# Design review of a minibinder against an L,D-TPase catalytic domain-containing protein

The site on this L,D-TPase catalytic domain-containing protein posed a problem of mixed chemistry. Built mostly of loops, it interspersed charged side chains and backbone polar groups with nonpolar ones, so a binder had to cover greasy surface while making up for the water it displaced. All structures and binding outcomes here were computed, and none was measured.

Target sequence: MPTLVFSNAYRTLAWPALGLKWSARSGPWGEGELPAGRYLIGRREIVPYSSRVPEGFRDGSGQGYFVPIYPTFPTHRGKDGRLGIHPDGNKPGTRGCIGIQREHAKDFYEHIVKTPINAHLTLEVR

Starting binder, 71 residues: MEYIPQLVTLEDGSERVLYIRFRDVREGRATLEEAAERARAKVGGVSDESMARALEIVRERAEADEEWLNQ

A model of the two together, with the target as the first chain:
């Protein structure tokens, strides 16, 4: 099962099976950076690339997306709401989601939607 | 959110993803426990211990989704 890797320290989201990386960050707002551990990626629940997402989830084109992630362990972060991967929006930083650098965030989206809708992708957060 | 996925371990040691139909819970047609048991039944072979751990994690996510929608 392919696993993506997000490093808080290196500010990178990697997809080793594809040999791809993106600059990305988590936090510092809300309850801080995303806790280390294993997550499921919600391929089936992706909010597709469009103008129908909040401003904070949009890239420079005025469009954006939201790829939900689900911890496989208790995070105690219920107050930050849903966790996911989205473009780093108009204000740098997130409330714990992984925000991909705006200039490259659409490229990530294009790769993630190529996976089968029932694929079991995982994410390791470090 | 339509479903909350969660990882469980079967009696044979393999891992599977449960898809808990969270919409039924939000709309009052089921408790989270009932929805989880329906998902468990579709997979089969999930121990009570693995199920209890999965419920703890999913309950946290269900509460987070509810707070997000109420903002």
């Amino acid at each position: 099962m392919p696993t993506l890797v997000f490093s808080n320290a290196y500010r990178t989201l990697a997809w080793p099976a594809l040999g791809l990386k993106w600059s990305a960050r988590s936090g510092p707002w809300g309850e801080g950076e995303l806790p280390a551990g294993r997550y499921l990626i919600g391929r089936r629940e992706i909010v597709p690339y469009s103008s129908r997402v909040p401003e904070g989830f949009r890239d420079g084109s005025g469009q954006g997306y939201f790829v939900p992630i689900y911890p496989t362990f208790p995070t105690h972060r219920g107050k930050d709401g849903r966790l996911g991967i989205h473009p780093d929006g108009n204000k740098p930083g997130t409330r714990g989601c992984i925000g991909i650098q705006r200039e490259h965030a659409k490229d990530f989206y294009e790769h993630i939607v190529k996976t089968p809708i029932n694929a079991h992708l995982t994410l390791e957060v470090r | 959110m339509e479903y909350i996925p969660q990882l469980v371990t079967l009696e044979d040691g393999s891992e599977r993803v449960l898809y808990i139909r969270f919409r039924d819970v939000r709309e009052g047609r089921a408790t989270l426990e009932e929805a989880a048991e329906r998902a468990r039944a579709k997979v089969g072979g999930v121990s009570d211990e693995s199920m209890a751990r999965a419920l703890e994690i999913v309950r946290e996510r269900a509460e987070a989704d509810e707070e997000w929608l109420n903002q």

Each candidate was made from the template, meaning the best design up to that point, and compared with it.

## P5V and W68Y

With P5V and W68Y, the complex was predicted to form far less readily. In the template, P5 on the first strand lay against target L40 and Y70, and W68 on the third helix against target R82. The candidate could not be placed reliably, and neither replacement could be blamed alone.

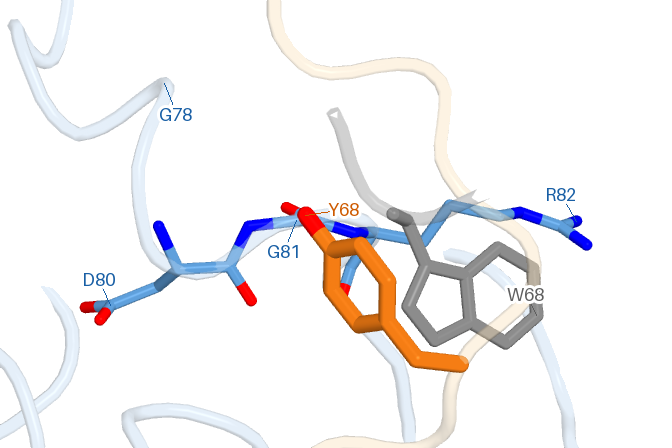
W68Y overlaid on the earlier pose near target G78, D80, G81 and R82, with the old side chain gray, the new one orange and target residues blue. In every panel, a dashed line is a polar contact in that particular model; only those that persist from model to model count as bonds in the text.

## L7A and W68F

The predicted effect of L7A and W68F on affinity was severely detrimental. Both shrank side chains that had touched the target, first-strand L7 at target T72 and W68 at target R82. Lost packing was a plausible cause, though no dependable pose emerged to show it.

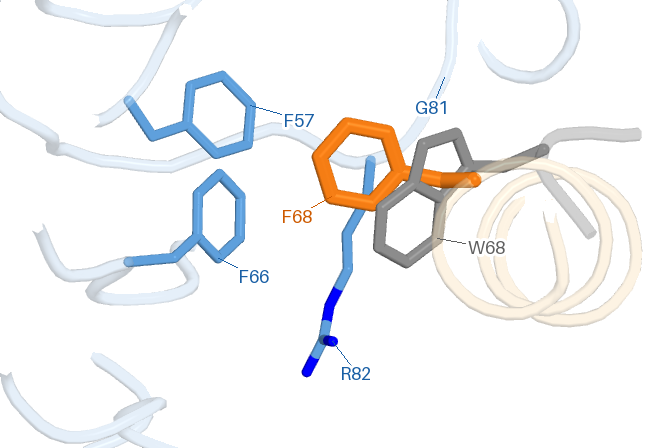
W68F beside target F57, F66, G81 and R82.

## A64Y and W68T

Modelling placed A64Y with W68T below the template. On the third helix, A64 had rested on target G81, whereas tyrosine only grazed target R82. T68 lost the tryptophan's hold on that arginine. A new hydrogen bond from binder E60 to target H76 apparently did not compensate.

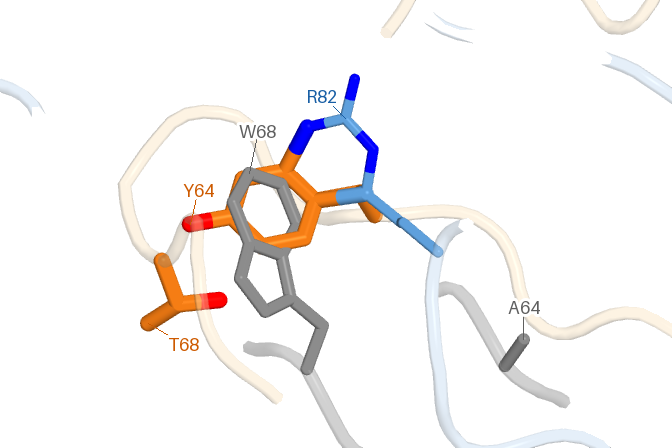
A64Y and W68T near target R82, with the old binder overlaid on the new pose.

## Y3W and Y19Q

The binder bearing Y3W and Y19Q outperformed the template in the prediction. First-strand Y3 had only brushed target E45 and Y70, while the larger tryptophan lay against target R44. Second-strand Q19 gave up the tyrosine's contacts with target R44 and H120. Binder E2 gained a backbone hydrogen bond to target E45, though this brought like charges together. The gains near the N-terminus seemed to outweigh the losses, and both replacements entered the template.

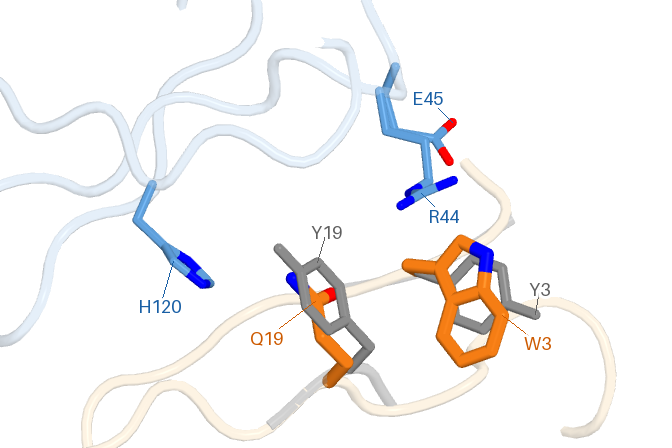
Y3W and Y19Q with target R44, E45 and H120.

## P5E and V17Y

Per the model, P5E with V17Y probably impaired recognition severely. P5 and second-strand V17 had both touched target L40, and the candidate found no reliable placement. A charge beside that leucine, or a bulky ring in place of valine, could have been responsible.

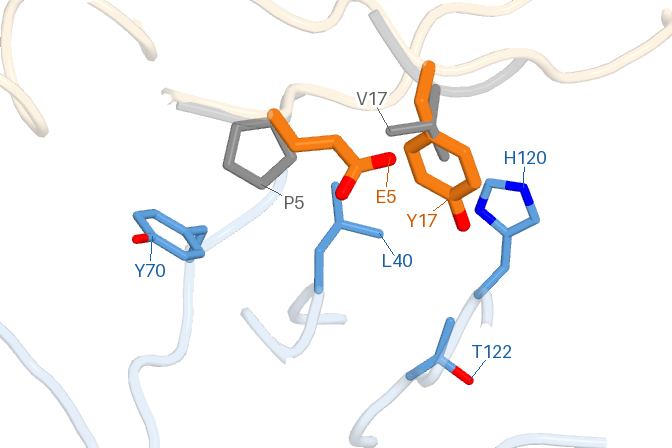
V17Y and P5E overlaid on the earlier pose near target L40, Y70, H120 and T122.

## R53H and W68Q

After R53H and W68Q, the complex was expected to form much less readily. On the third helix, the shorter histidine lost R53's hydrogen bond to the backbone of target T72. Q68 still touched target R82 and bonded to its backbone, but binder Q6 lost its bond to the backbone of target P71. One new polar contact seemed a poor exchange for those bonds and the indole ring.

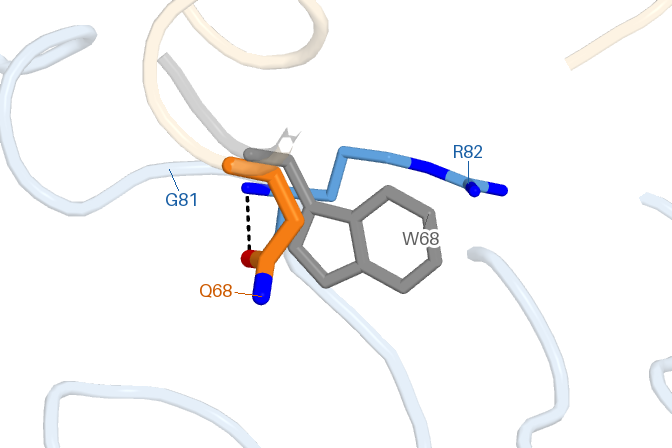
W68Q beside target G81 and R82.

## Q19D and E67R

The computed effect of Q19D and E67R on affinity was beneficial. Where Q19 had lacked a steady partner, aspartate formed a salt bridge with target R44. Third-helix E67 had skimmed target G78 and K79, whereas arginine packed against both and hydrogen-bonded to the glycine backbone. Either gain could have mattered, and both replacements were carried forward.

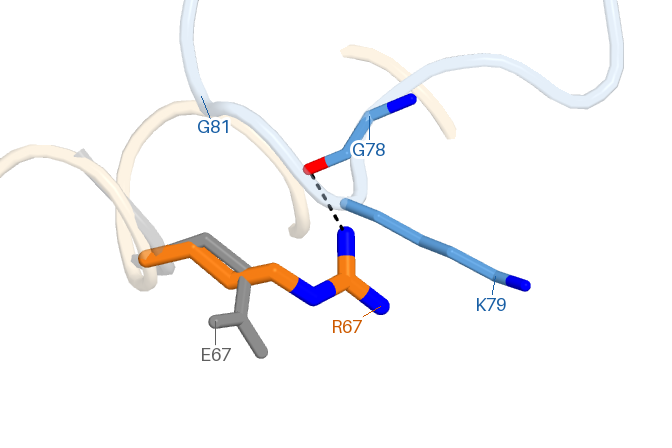
E67R beside target G78, K79 and G81.

## P5M and R61V

The prediction put P5M with R61V below the template. Methionine kept proline's contacts with target L40 and Y70. Valine on the third helix still reached target Y70, but lost R61's contact with target P71 and its bond to the backbone of target R77, plausibly the main cost. Binder W3 also switched its backbone hydrogen bond from target E45 to Y70.

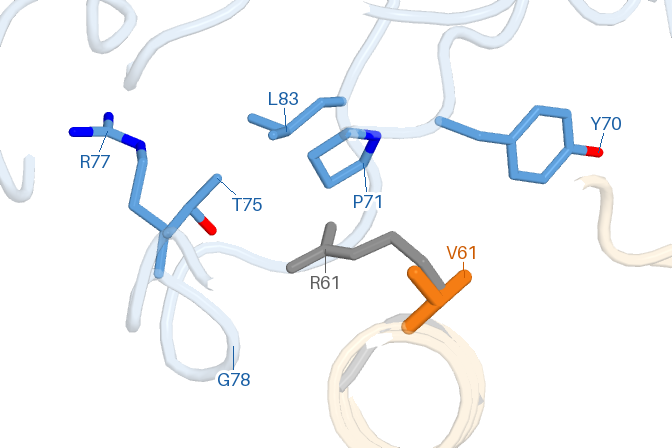
R61V among target Y70, P71, T75 and R77.

## R67V

The binder bearing R67V was predicted to outperform the template. Arginine's contacts with target G78 and K79, including its hydrogen bond, gave way to valine resting on target G81. A compact nonpolar group may have fitted this glycine-containing loop better than a long, flexible cation beside a lysine. V67 joined the template.

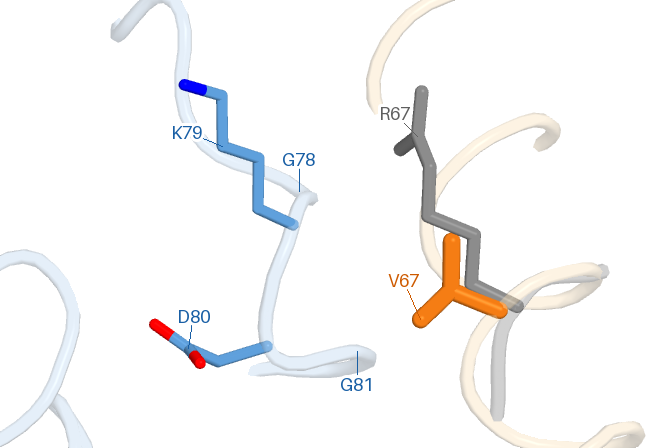
R67V beside target G78, K79, D80 and G81.

## I4V and D65E

According to the model, I4V with D65E probably weakened recognition greatly. First-strand position 4 lost its faint contact with target Y70, while the longer acid on the third helix formed a salt bridge with target R82. Binder E63 gained contact with target G78, but binder M1 left target R82, and binder Q6 and R61 lost hydrogen bonds to target P71 and T75, respectively. Those losses apparently outweighed the new ion pair.

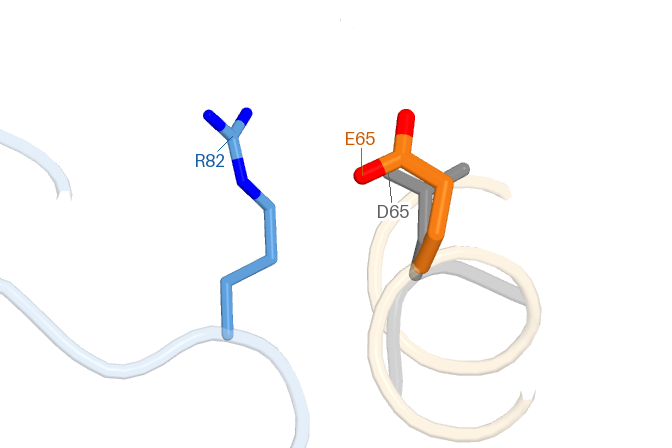
D65E beside target R82.

## R61Y and Q71Y

With R61Y and Q71Y, the modelled complex formed far less readily. Y61 preserved packing against target Y70 and P71 but lacked arginine's hydrogen bonds to target T75 and R77. At the binder's C-terminus, Y71 lost glutamine's light touch on target D80 and G81. The pose shifted and binder W68 left target G81, perhaps because the missing bonds had steadied the helix.

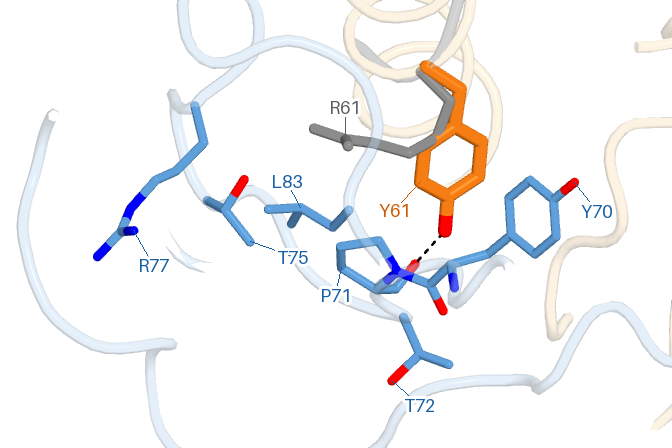
R61Y among target Y70, P71, T75 and R77.

## M1D and P5I

The expected effect of M1D and P5I on affinity was strongly detrimental. N-terminal M1 had covered target Y70 and R82, and P5 target L40 and Y70. No trustworthy pose remained, so the loss of methionine's nonpolar reach or proline's rigid ring was only a possible explanation.

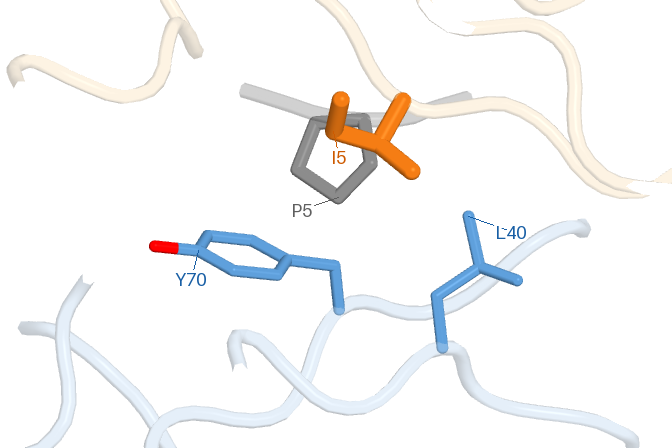
P5I beside target L40 and Y70.

## W3Y and D19Y

Computation ranked W3Y with D19Y, a return to both starting tyrosines, below the template. Y3 merely brushed target E45 and Y70, while Y19 regained packing and a hydrogen bond with target H120. Neither engaged target R44 any longer, a likely cost, and binder M1 also lost target R82.

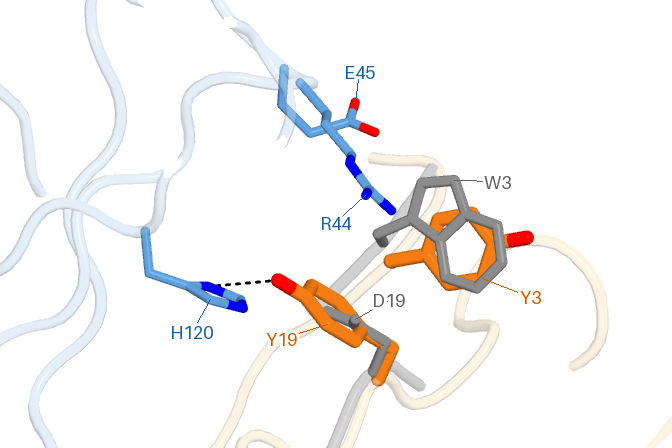
W3Y and D19Y with target R44, E45 and H120.

## E60H

The binder bearing E60H fell far short of the template in the prediction. Third-helix E60 had lain against target P74 and T75, hydrogen-bonding to the threonine and to the backbone of target T75 and H76. Histidine touched target H76 and K79 but made none of these bonds, and binder Q6 and R61 each lost a hydrogen bond too. The carboxylate, able to accept several bonds at once, appeared to anchor this loop.

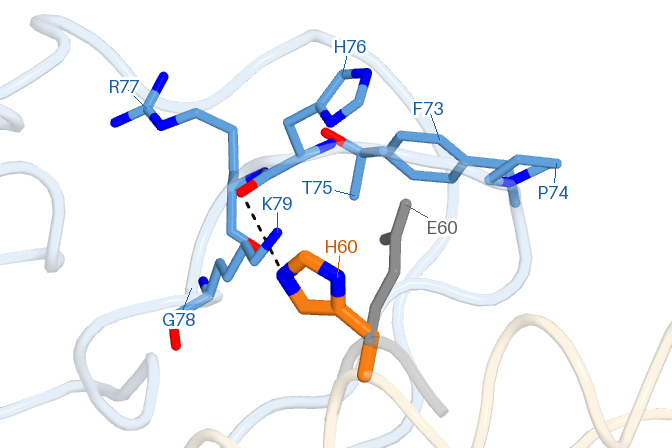
E60H along the target loop from F73 to K79.

## D19Y

Per the model, D19Y alone probably impaired recognition. Tyrosine traded the salt bridge with target R44 for packing and a hydrogen bond at target H120, and binder W3 lost its contact with the arginine as well. This suggested that target R44 was the more valuable partner.

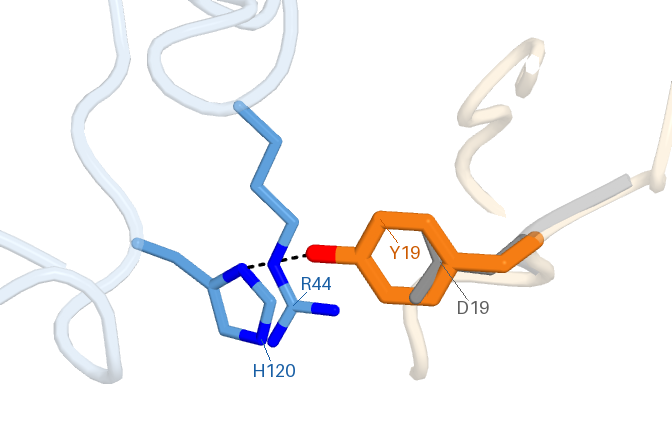
D19Y with target R44 and H120.

## Q6K

Given Q6K, the complex was predicted to form much less readily. The first-strand glutamine had hydrogen-bonded to the backbone of target P71, whereas lysine only grazed target L40 and P71. Binder W68 also slipped off target G81, suggesting that the bond helped position the whole binder.

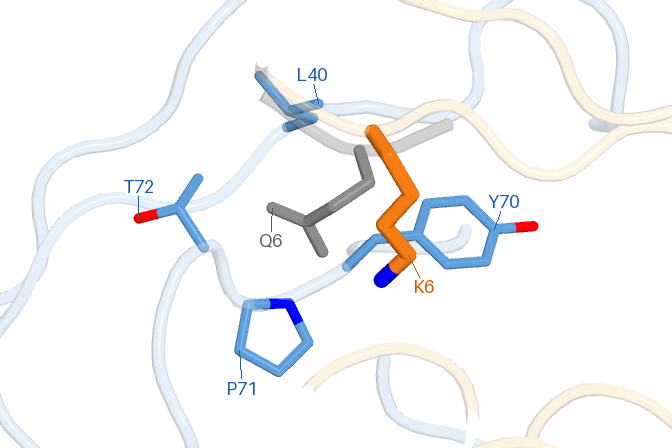
Q6K near target L40, Y70, P71 and T72.

## I4F and R61N

The modelled effect of I4F and R61N on affinity was detrimental. Phenylalanine made fuller contact with target Y70, but the short asparagine scarcely reached target Y70 and P71 and lost R61's hydrogen bonds. Binder W68 also lost target F66. New contacts from binder D19 to target H120 and binder V67 to target K79 apparently fell short of repaying this.

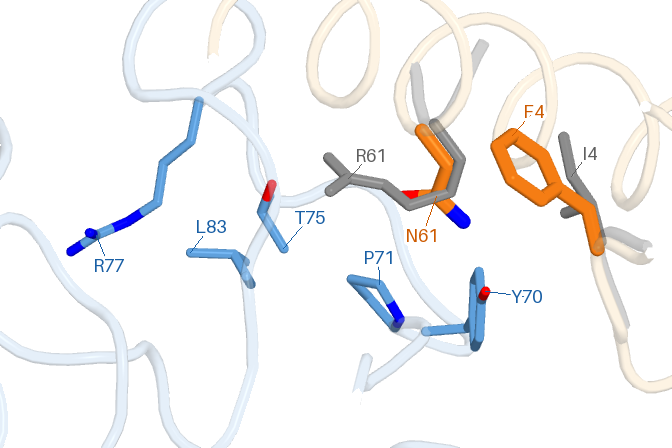
R61N and I4F among target Y70, P71, T75 and R77.

## D19Y and W68F

Modelling placed D19Y with W68F far below the template. Y19 again exchanged target R44 for H120. W68 had by now spanned target F57, F66, G81 and R82, of which phenylalanine kept only the arginine, and binder R61 lost its bond to target R77. Since D19Y alone had cost less, the smaller ring probably added a penalty of its own.

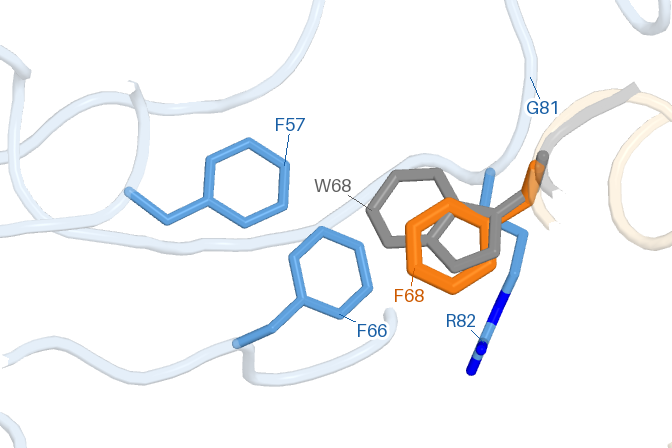
W68F against target F57, F66, G81 and R82.

## E2H and R61F

The binder bearing E2H and R61F was predicted to underperform the template by a wide margin. In the N-terminal loop, histidine kept the backbone bond to target E45 and removed the like-charge pairing. F61 lay against target Y70 and P71 but could not supply arginine's hydrogen bonds, and binder V67 and W68 both left target G81. The missing bonds were again a plausible cause.

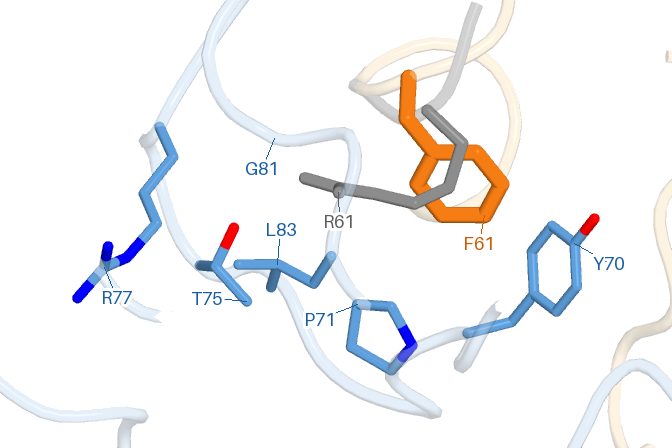
R61F among target Y70, P71, T75, R77 and G81.

## Y3W, Y19D and E67V together

The best design was the template established by R67V. It differed from the start by Y3W, Y19D and E67V, and was predicted to bind far better, with a confidently modelled interface.

Final sequence: MEWIPQLVTLEDGSERVLDIRFRDVREGRATLEEAAERARAKVGGVSDESMARALEIVRERAEADEVWLNQ

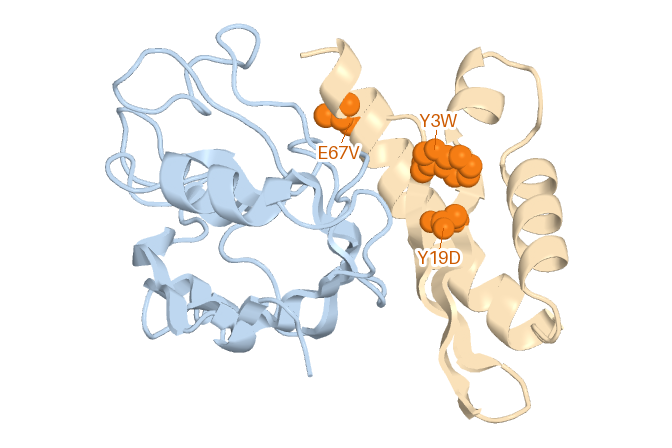
The whole final complex, with the target pale blue, the binder pale orange and the side chains changed from the start as orange spheres.

The predictions favored a third helix that hydrogen-bonded to the target's loop backbone through R53, E60 and R61, with I57 packed alongside. The acid at binder position 60 had the most direct support. Every candidate that replaced binder R61, W68 or P5 fared worse, although each carried a second replacement. Near target G81, the preferred binder residues were a small A64, a compact nonpolar V67 and a broad aromatic W68.

On the binder's strands, the predictions favored P5 against target L40 and Y70, Q6 bonded to the backbone of target P71, and a large ring at position 3 with an acid at position 19 to engage target R44. They generally disfavored shrinking W68, or giving up the hydrogen bonds of Q6, E60 and R61 for packing or a salt bridge elsewhere.